# A nanobody against Holliday junction resolvase

Target, Holliday junction resolvase: MTKTPSYVLGRAREHSLRYKLIREGWFCIRCQGSAGGMPSANIKPVDLIAVRKGAVSFIQVSKRLNDISDEERKELRRLGRKYGARPVIAYKIGNDWMMKSIR

Starting nanobody, numbered sequentially along the chain: EVQLQESGGGLVQAGGSLRLSCAASGSISSIKILGWYRQAPGKQREVVAVILSGGITAYVDSVKGRFTISRDNAKNTVYLQMNSLKPEDTAVYYCNVLSGPNGGGGEWGKGTLVTVSS

The predicted pose of the binder on its target:
């Protein structure tokens, strides 16, 4: 059983993907979650908002695809529909980022 | 098609404040995501803050706690309140749409220059 602080690892993954997307020509902003109910926390489970060629994506970043529950996927889809954004799960296989649209 | 015009830039001392305005030629009430961007000399244009319909906001780390994006649908205007300005905030600031079936990123305006002196 591991005690690795998951929030530290998750934040590092979010930054890594954000920098990758920026290098690829995306406008990309990290949606910081916050204890205490800051406005950006109301968009959970969205970790990144990315924009390219007129498309907006709401990206949830995960270690593995199957770590994202059905309820989280439903909420990500709902937010995508509400705001006109593509709901996307980003995860890694080895060193490669994978992007799955879950519309 | 909604045209956006930026204003409110100027020369300001470090630690000072400015309020930028983005006036739309038509209604912004149906626009899901609006944002402010900036482009410093020799750098790529970057998003600084976004505001979603319903008032949800998000900021890049370098401005969080200092900048506040807001929108006034009755005036068809988006604002960026910039406090505690630093020389690294010097840039041309732009607003644009970021959402939905109307496409992200309308045509870029001329922007409004913010110069922060030490």
């Amino acid at each position: 059983m591991t005690k690795t602080p998951s929030y530290v690892l998750g934040r590092a993954r979010e930054h890594s993907l954000r920098y990758k997307l920026i290098r690829e020509g995306w406008f990309c902003i990290r949606c910081q979650g916050s204890a205490g109910g800051m406005p950006s926390a109301n968009i959970k489970p969205v970790d990144l908002i990315a924009v390219r060629k007129g498309a907006v994506s709401f990206i949830q970043v995960s270690k593995r695809l199957n770590d994202i529950s059905d309820e989280e996927r439903k909420e990500l889809r709902r937010l995508g529909r509400k705001y006109g954004a593509r709901p996307v799960i980003a995860y890694k296989i080895g060193n490669d980022w994978m992007m799955k649209s879950i519309r | 098609e909604v045209q956006l015009q930026e204003s409110g830039g100027g020369l300001v001392q470090a630690g000072g404040s400015l309020r930028l305005s983005c006036a739309a030629s038509g209604s912004i009430s149906s626009i899901k995501i609006l944002g402010w961007y900036r482009q410093a000399p020799g750098k790529q244009r970057e998003v600084v803050a976004v505001i979603l319909s319903g008032g949800i906001t998000a900021y890049v780390d370098s401005v969080k706690g200092r900048f506040t994006i807001s929108r006034d649908n009755a005036k068809n205007t988006v604002y960026l309140q910039m406090n505690s300005l630093k020389p690294e905030d010097t840039a041309v600031y732009y607003c644009n749409v970021l959402s939905g079936p109307n496409g992200g990123g309308g045509e870029w305006g001329k922007g409004t220059l913010v110069t922060v002196s030490s």

All structures and binding effects here are computed predictions, not experimental measurements.

## The CDR2 and CDR3 loops

What does L52Y do in the binder's CDR2? It is predicted to weaken binding. Leu52 rests against target Ile43 and Tyr83, but with tyrosine the model cannot place the binder reliably. A rigid ring may fit poorly in the space that leucine fills. The starting design remains the template, the best design so far, on which each trial builds.

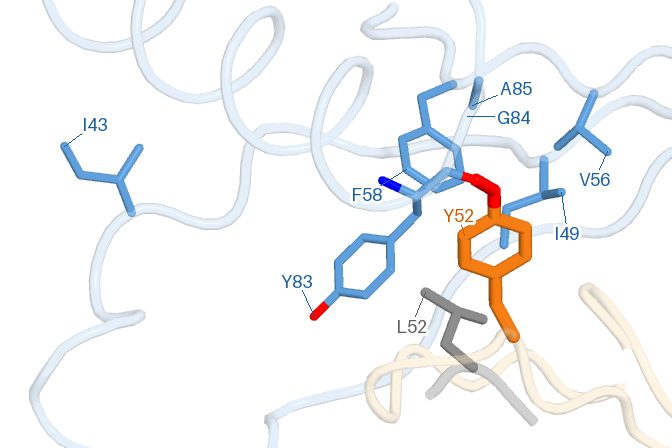
L52Y near target Ile43, Phe58 and Tyr83, with the old side chain gray, the new one orange and target residues blue. The close-ups each come from a single predicted structure, whose polar contacts are dashed; the text follows the consensus of the predictions, so the two can differ.

What about S53N, next door? The calculation finds it roughly neutral, and the template stays. The backbone of binder Ser53 hydrogen-bonds to target Tyr83, which asparagine only grazes. As the binder shifts, its Leu52 gains target Phe58, while its Ile33 loses that ring and its Lys32 loses target Lys82 and Tyr83.

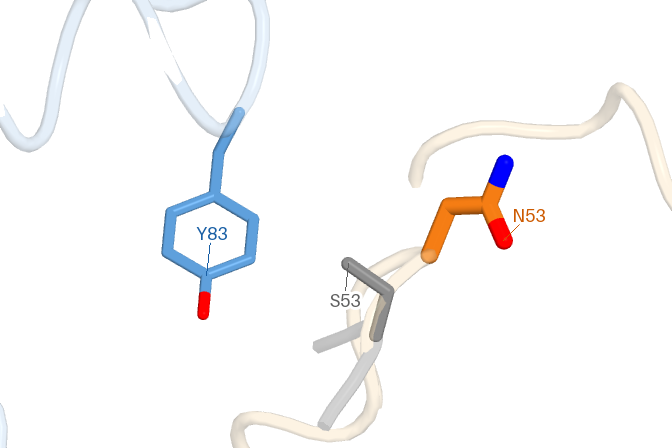
S53N beside target Tyr83.

How do T57A in CDR2 and G105Q in CDR3 fare together? The pair is predicted to stabilize the complex and enters the template. Binder residue 57 only brushes target Ser40 before and after, and residue 105 has no lasting contact in either form. Binder Ile56 gains target Ala41, while binder Leu52 loses target Ile43. These contacts do not explain the gain, and neither change can be credited alone.

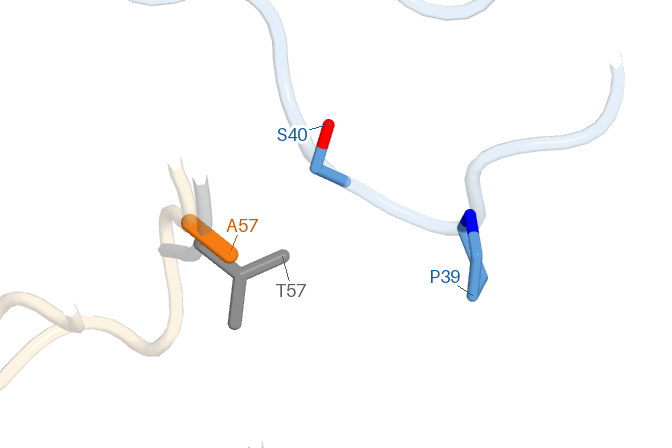
T57A near target Pro39 and Ser40.

What follows from S99R in CDR3? The change is computed to be unfavorable. Binder Ser99 makes only glancing contact with target Val56 and Tyr83. Arginine lies against target Val56 and Gly84 and hydrogen-bonds to the backbone of Gly54 and Gly84. However, binder Lys32 loses its bond to the target Lys82 backbone, and binder Ile56 leaves target Ala41. Fitting in the long, charged side chain may cost more than its contacts return.

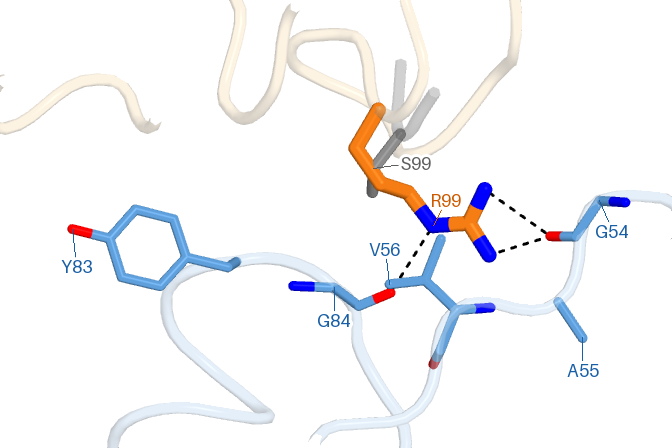
S99R with target Gly54, Val56, Tyr83 and Gly84.

How does the complex respond to S53I in CDR2? It is predicted to be greatly destabilized. Isoleucine presses against target Tyr83, which serine only skims in this template, but the binder moves. Its Lys32 gains contacts with target Arg81 and Lys82, while its Tyr37, Ile56 and Val60 lose target Phe27, Ala41 and Ile29, respectively. A branched hydrophobic side chain here may win a local contact at the expense of the wider fit.

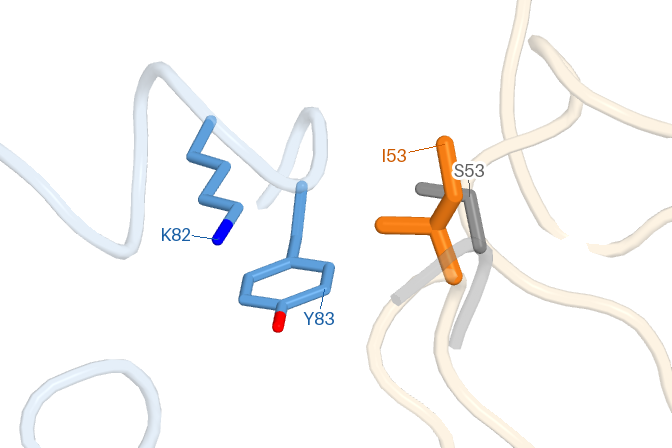
S53I beside target Lys82 and Tyr83.

What happens when L98A shortens a CDR3 side chain? The calculation disfavors it. Binder Leu98 sits against Val51 on a target strand, whereas alanine meets target Phe27 in a shifted pose. Binder Lys32 and Ile33 move from target Lys82, Tyr83 and Phe58 to Val56 and Val51. Leucine's hydrophobic bulk probably helps hold the binder in position.

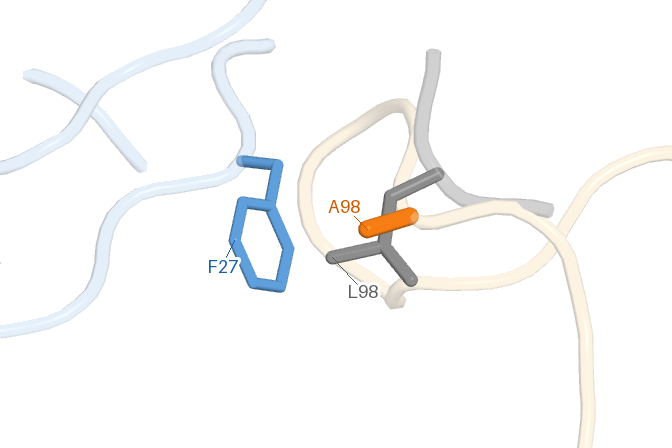
L98A near target Phe27, with the old binder laid onto the new pose.

What is the effect of L52F in CDR2? Binding is predicted to weaken sharply. In this template binder Leu52 leans on target Tyr83, and with phenylalanine no dependable binding arrangement emerges. Since phenylalanine lacks tyrosine's hydroxyl, the ring they share is the likelier problem.

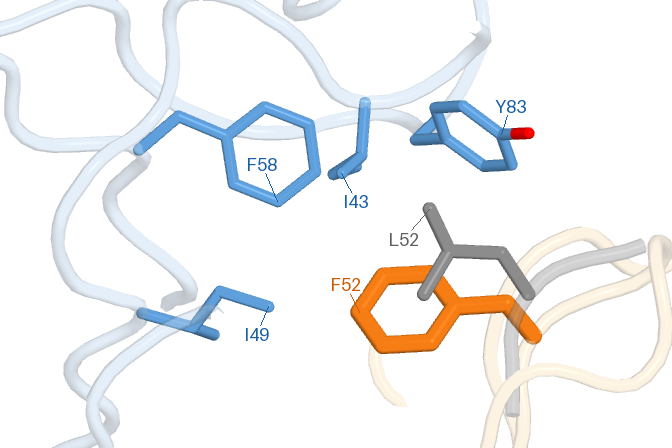
L52F among target Ile43, Ile49, Phe58 and Tyr83.

## The CDR1 and CDR3 loops

Does trimming a CDR1 side chain with I31V matter? It is computed to be favorable and joins the template. Neither isoleucine nor valine keeps in contact with the target, so the effect is presumably indirect, perhaps through the loop's shape. Binder Ile33 gains target Tyr83, binder Arg45 meets target Phe27, and binder Gln105 hydrogen-bonds to the target Arg52 backbone. The bond from binder Lys32 to target Lys82 is lost.

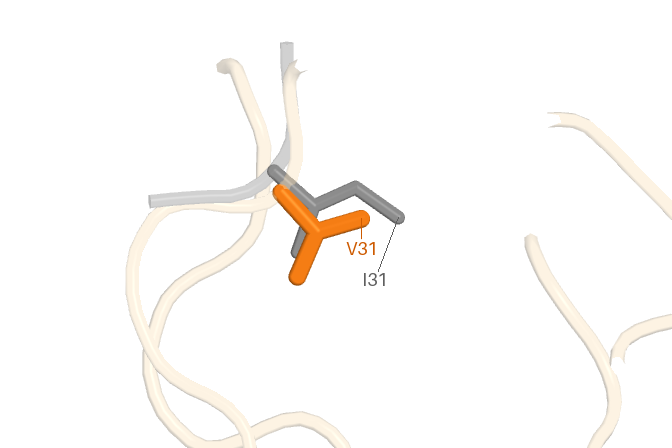
I31V, with no target residue close enough to be drawn.

How does Q105D fare in CDR3? It is strongly disfavored by the calculation. Binder Gln105 now hydrogen-bonds to the backbone of target Arg52 and Gly54 and lies along Lys53. Aspartate keeps none of this, and the binder shifts, with its Lys32 and Ile33 leaving target Tyr83 and its Ile33 also leaving Phe58. An acid might seem suited to these basic target residues, but aspartate is shorter and cannot donate hydrogen bonds as glutamine's amide does.

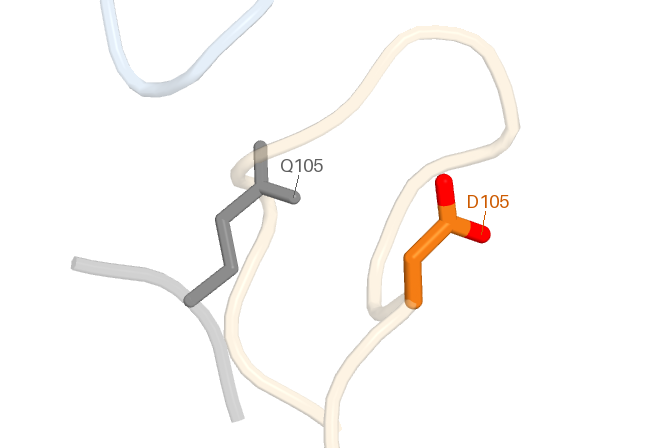
Q105D, with the old binder laid onto the new pose and no target residue close enough to be drawn.

What comes of I33L, a swap of isomers in CDR1? It is predicted to destabilize the complex severely. Binder Ile33 nestles against target Phe58 and Tyr83, while the leucine variant cannot be positioned with confidence. The two have the same size and similar hydrophobicity, so leucine's branch, farther from the backbone, may be the wrong shape for this spot.

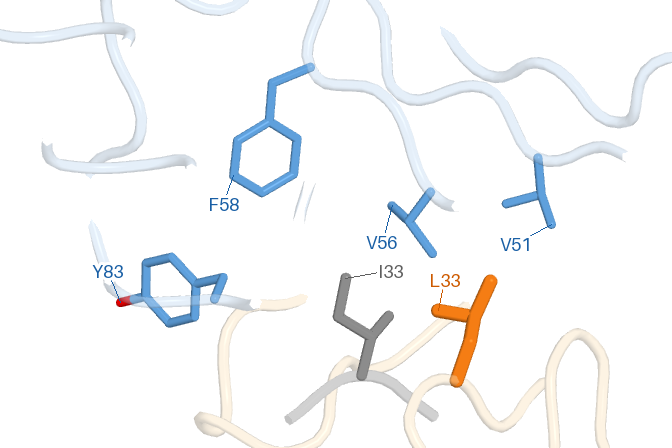
I33L near target Val51, Val56, Phe58 and Tyr83.

What does S99R do on the present template? This time it is computed to be highly unfavorable. Binder Ser99 now hydrogen-bonds to the backbone of target Tyr83. Arginine trades that for contact with target Val56 and Gly84, including a bond to the Gly84 backbone. The larger penalty may reflect serine now having a bond of its own to lose.

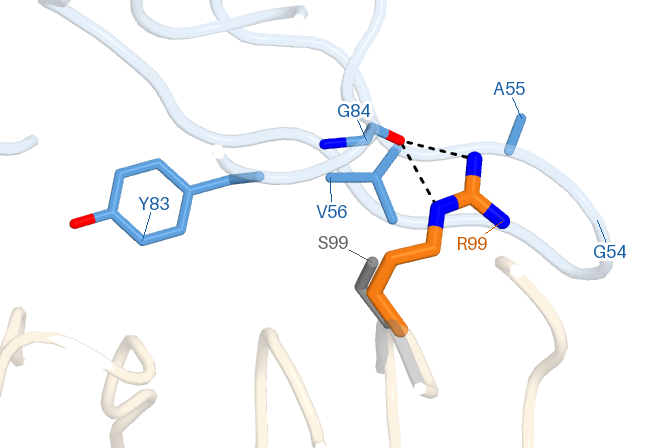
S99R near target Val56, Tyr83 and Gly84.

## Along CDR2

What results from combining L52D and A58S? The pair is predicted to weaken binding greatly. Binder Leu52 and Ala58 lie against target Tyr83 and Ile29, respectively, and the variant finds no reliable placement. Both changes put polar groups against largely nonpolar surfaces, where shedding water is probably costly. This trial cannot divide the penalty between them.

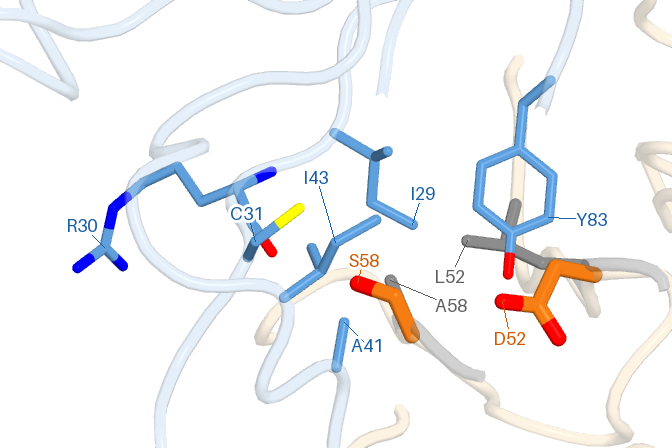
L52D and A58S near target Ile29, Ile43 and Tyr83, with the variant laid onto the earlier design's pose.

And if Y59E replaces a ring with an acid? Predicted binding is essentially unchanged, so the template stays. Binder Tyr59 only skirts target Ile29 and Arg30. Glutamate is equally loose there, also brushing target Ser34 and Ala35, and forms no salt bridge with Arg30. The position appears to contribute little.

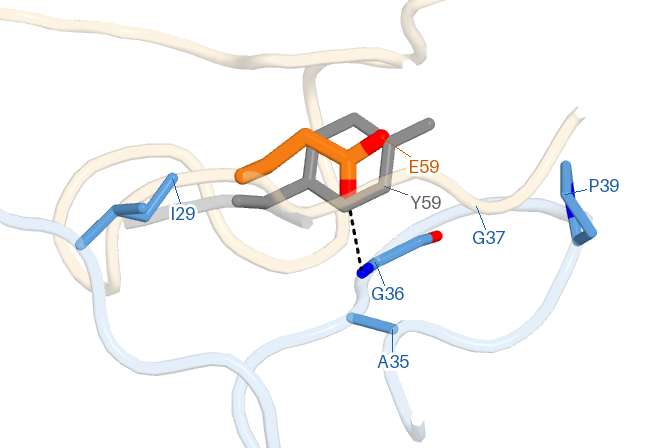
Y59E near target Ile29, Ala35 and Pro39.

How does an acid fare at another position, with S53D? The calculation disfavors it heavily. Aspartate, like serine, hardly reaches target Tyr83, but binder Gln105 loses its bonds to the backbone of target Arg52 and Gly54. The near-neutral result with similarly sized asparagine, on an earlier template, points to the negative charge. The contacts do not show how the effect reaches CDR3.

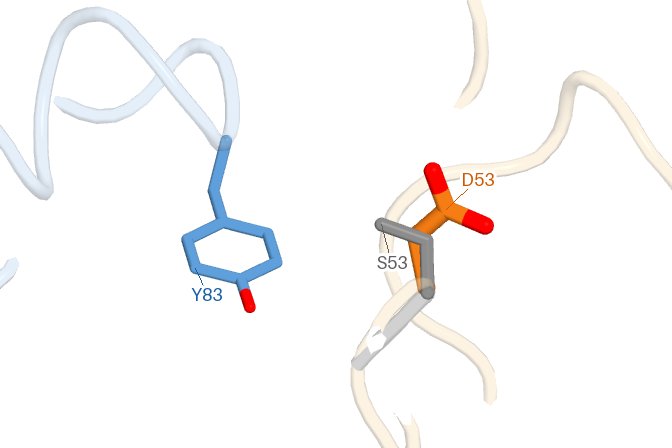
S53D beside target Tyr83.

## Around target Tyr83 and Val51

What does I33M bring to CDR1? It is predicted to strengthen binding and is carried into the template. Methionine keeps isoleucine's contacts with target Phe58 and Tyr83 and adds Val56. Its long, flexible, unbranched side chain can plausibly follow this hydrophobic surface in a way that leucine cannot.

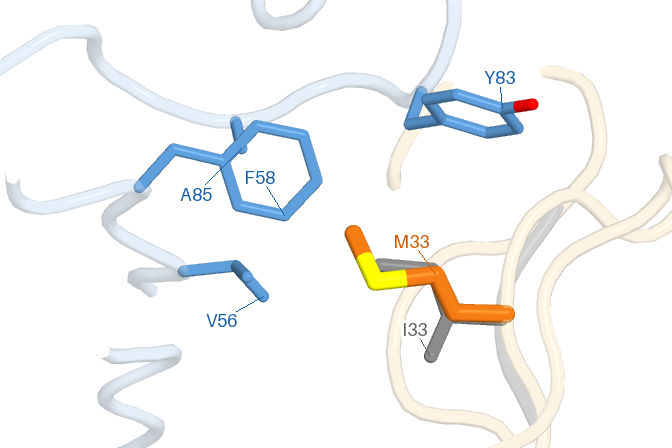
I33M among target Val56, Phe58, Tyr83 and Ala85.

What about a positive charge in CDR2, with S53R? The computed stability stays about level, and the change is not kept. Where serine only grazes target Tyr83, arginine bonds to it through its own backbone. Binder framework residues Asp61 and Lys64 also gain hydrogen bonds to target Gln32, without a clear net benefit. Bulk alone therefore seems not to explain the earlier penalty for isoleucine.

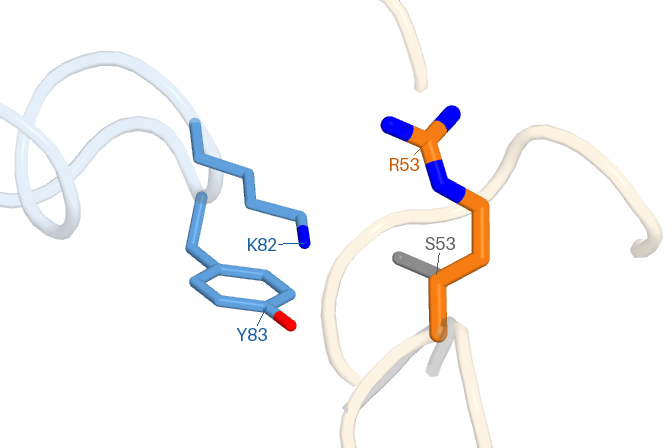
S53R beside target Lys82 and Tyr83.

What happens with L98N in CDR3? It is computed to be very unfavorable. Binder Leu98 covers target Val51, whereas asparagine turns to target Gly54 and hydrogen-bonds to its backbone. The binder shifts: its Met33 abandons target Phe58 and Tyr83 for Val51, and its Arg45 leaves target Phe27. As with alanine, residue 33 moves to the spot that leucine vacates, suggesting that Leu98 keeps the loops in register.

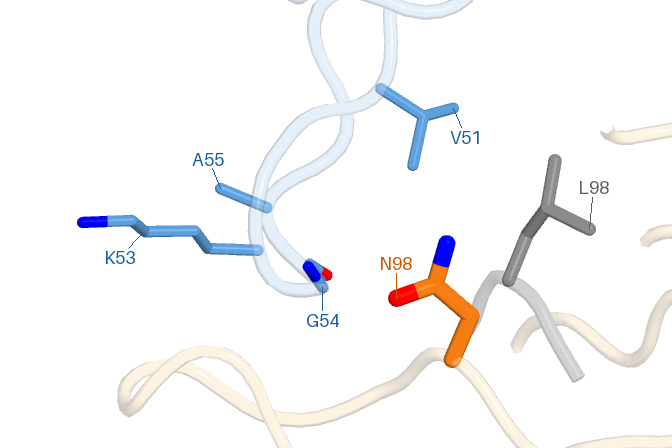
L98N near target Val51, Lys53 and Gly54.

## The whole interface

The best design carries I31V, I33M, T57A and G105Q. It has a confidently modelled interface and is predicted to bind far more strongly than the starting nanobody.

Its sequence: EVQLQESGGGLVQAGGSLRLSCAASGSISSVKMLGWYRQAPGKQREVVAVILSGGIAAYVDSVKGRFTISRDNAKNTVYLQMNSLKPEDTAVYYCNVLSGPNGGQGEWGKGTLVTVSS

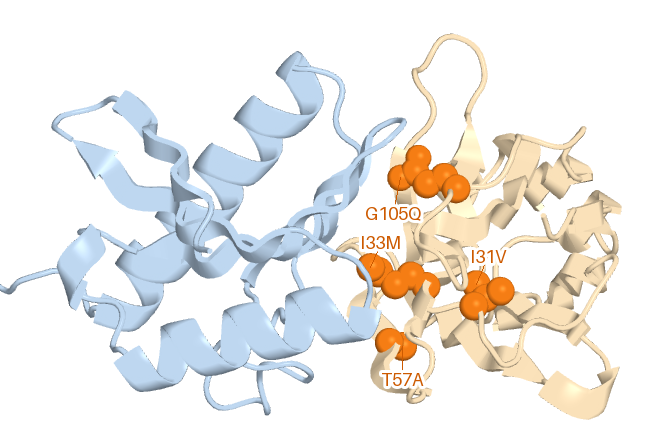
The final complex, with the target pale blue, the binder pale orange and side chains that differ from the start as orange spheres.

The predictions favor well-fitted hydrophobic side chains at the heart of this interface. These are methionine at binder position 33 against target Val56, Phe58 and Tyr83, leucine at 52 against target Ile43 and Tyr83, and leucine at 98 against target Val51. Around them, they favor polar groups that reach the target's backbone: binder Ser99 to target Tyr83, and binder Gln105 to target Arg52 and Gly54. Valine is preferred to isoleucine at binder position 31, apparently indirectly.

Other modelled contacts are never varied on their own. Binder framework residues Tyr37, Arg45, Val47 and Trp108 surround target Phe27, binder Ala58 and Val60 meet target Ile29, and binder Asp61 forms a salt bridge with target Arg30. Binder Lys32 and Ile56 rest against target Tyr83 and Ile43, respectively.

In the binder, the calculations tolerate asparagine or arginine at 53 and glutamate at 59. They argue against aromatic rings at 52, the L52D and A58S pair, leucine at 33, isoleucine or aspartate at 53, alanine or asparagine at 98, arginine at 99 and aspartate at 105. Overall, they favor a new contact when the hydrophobic core and its neighboring hydrogen bonds stay in place.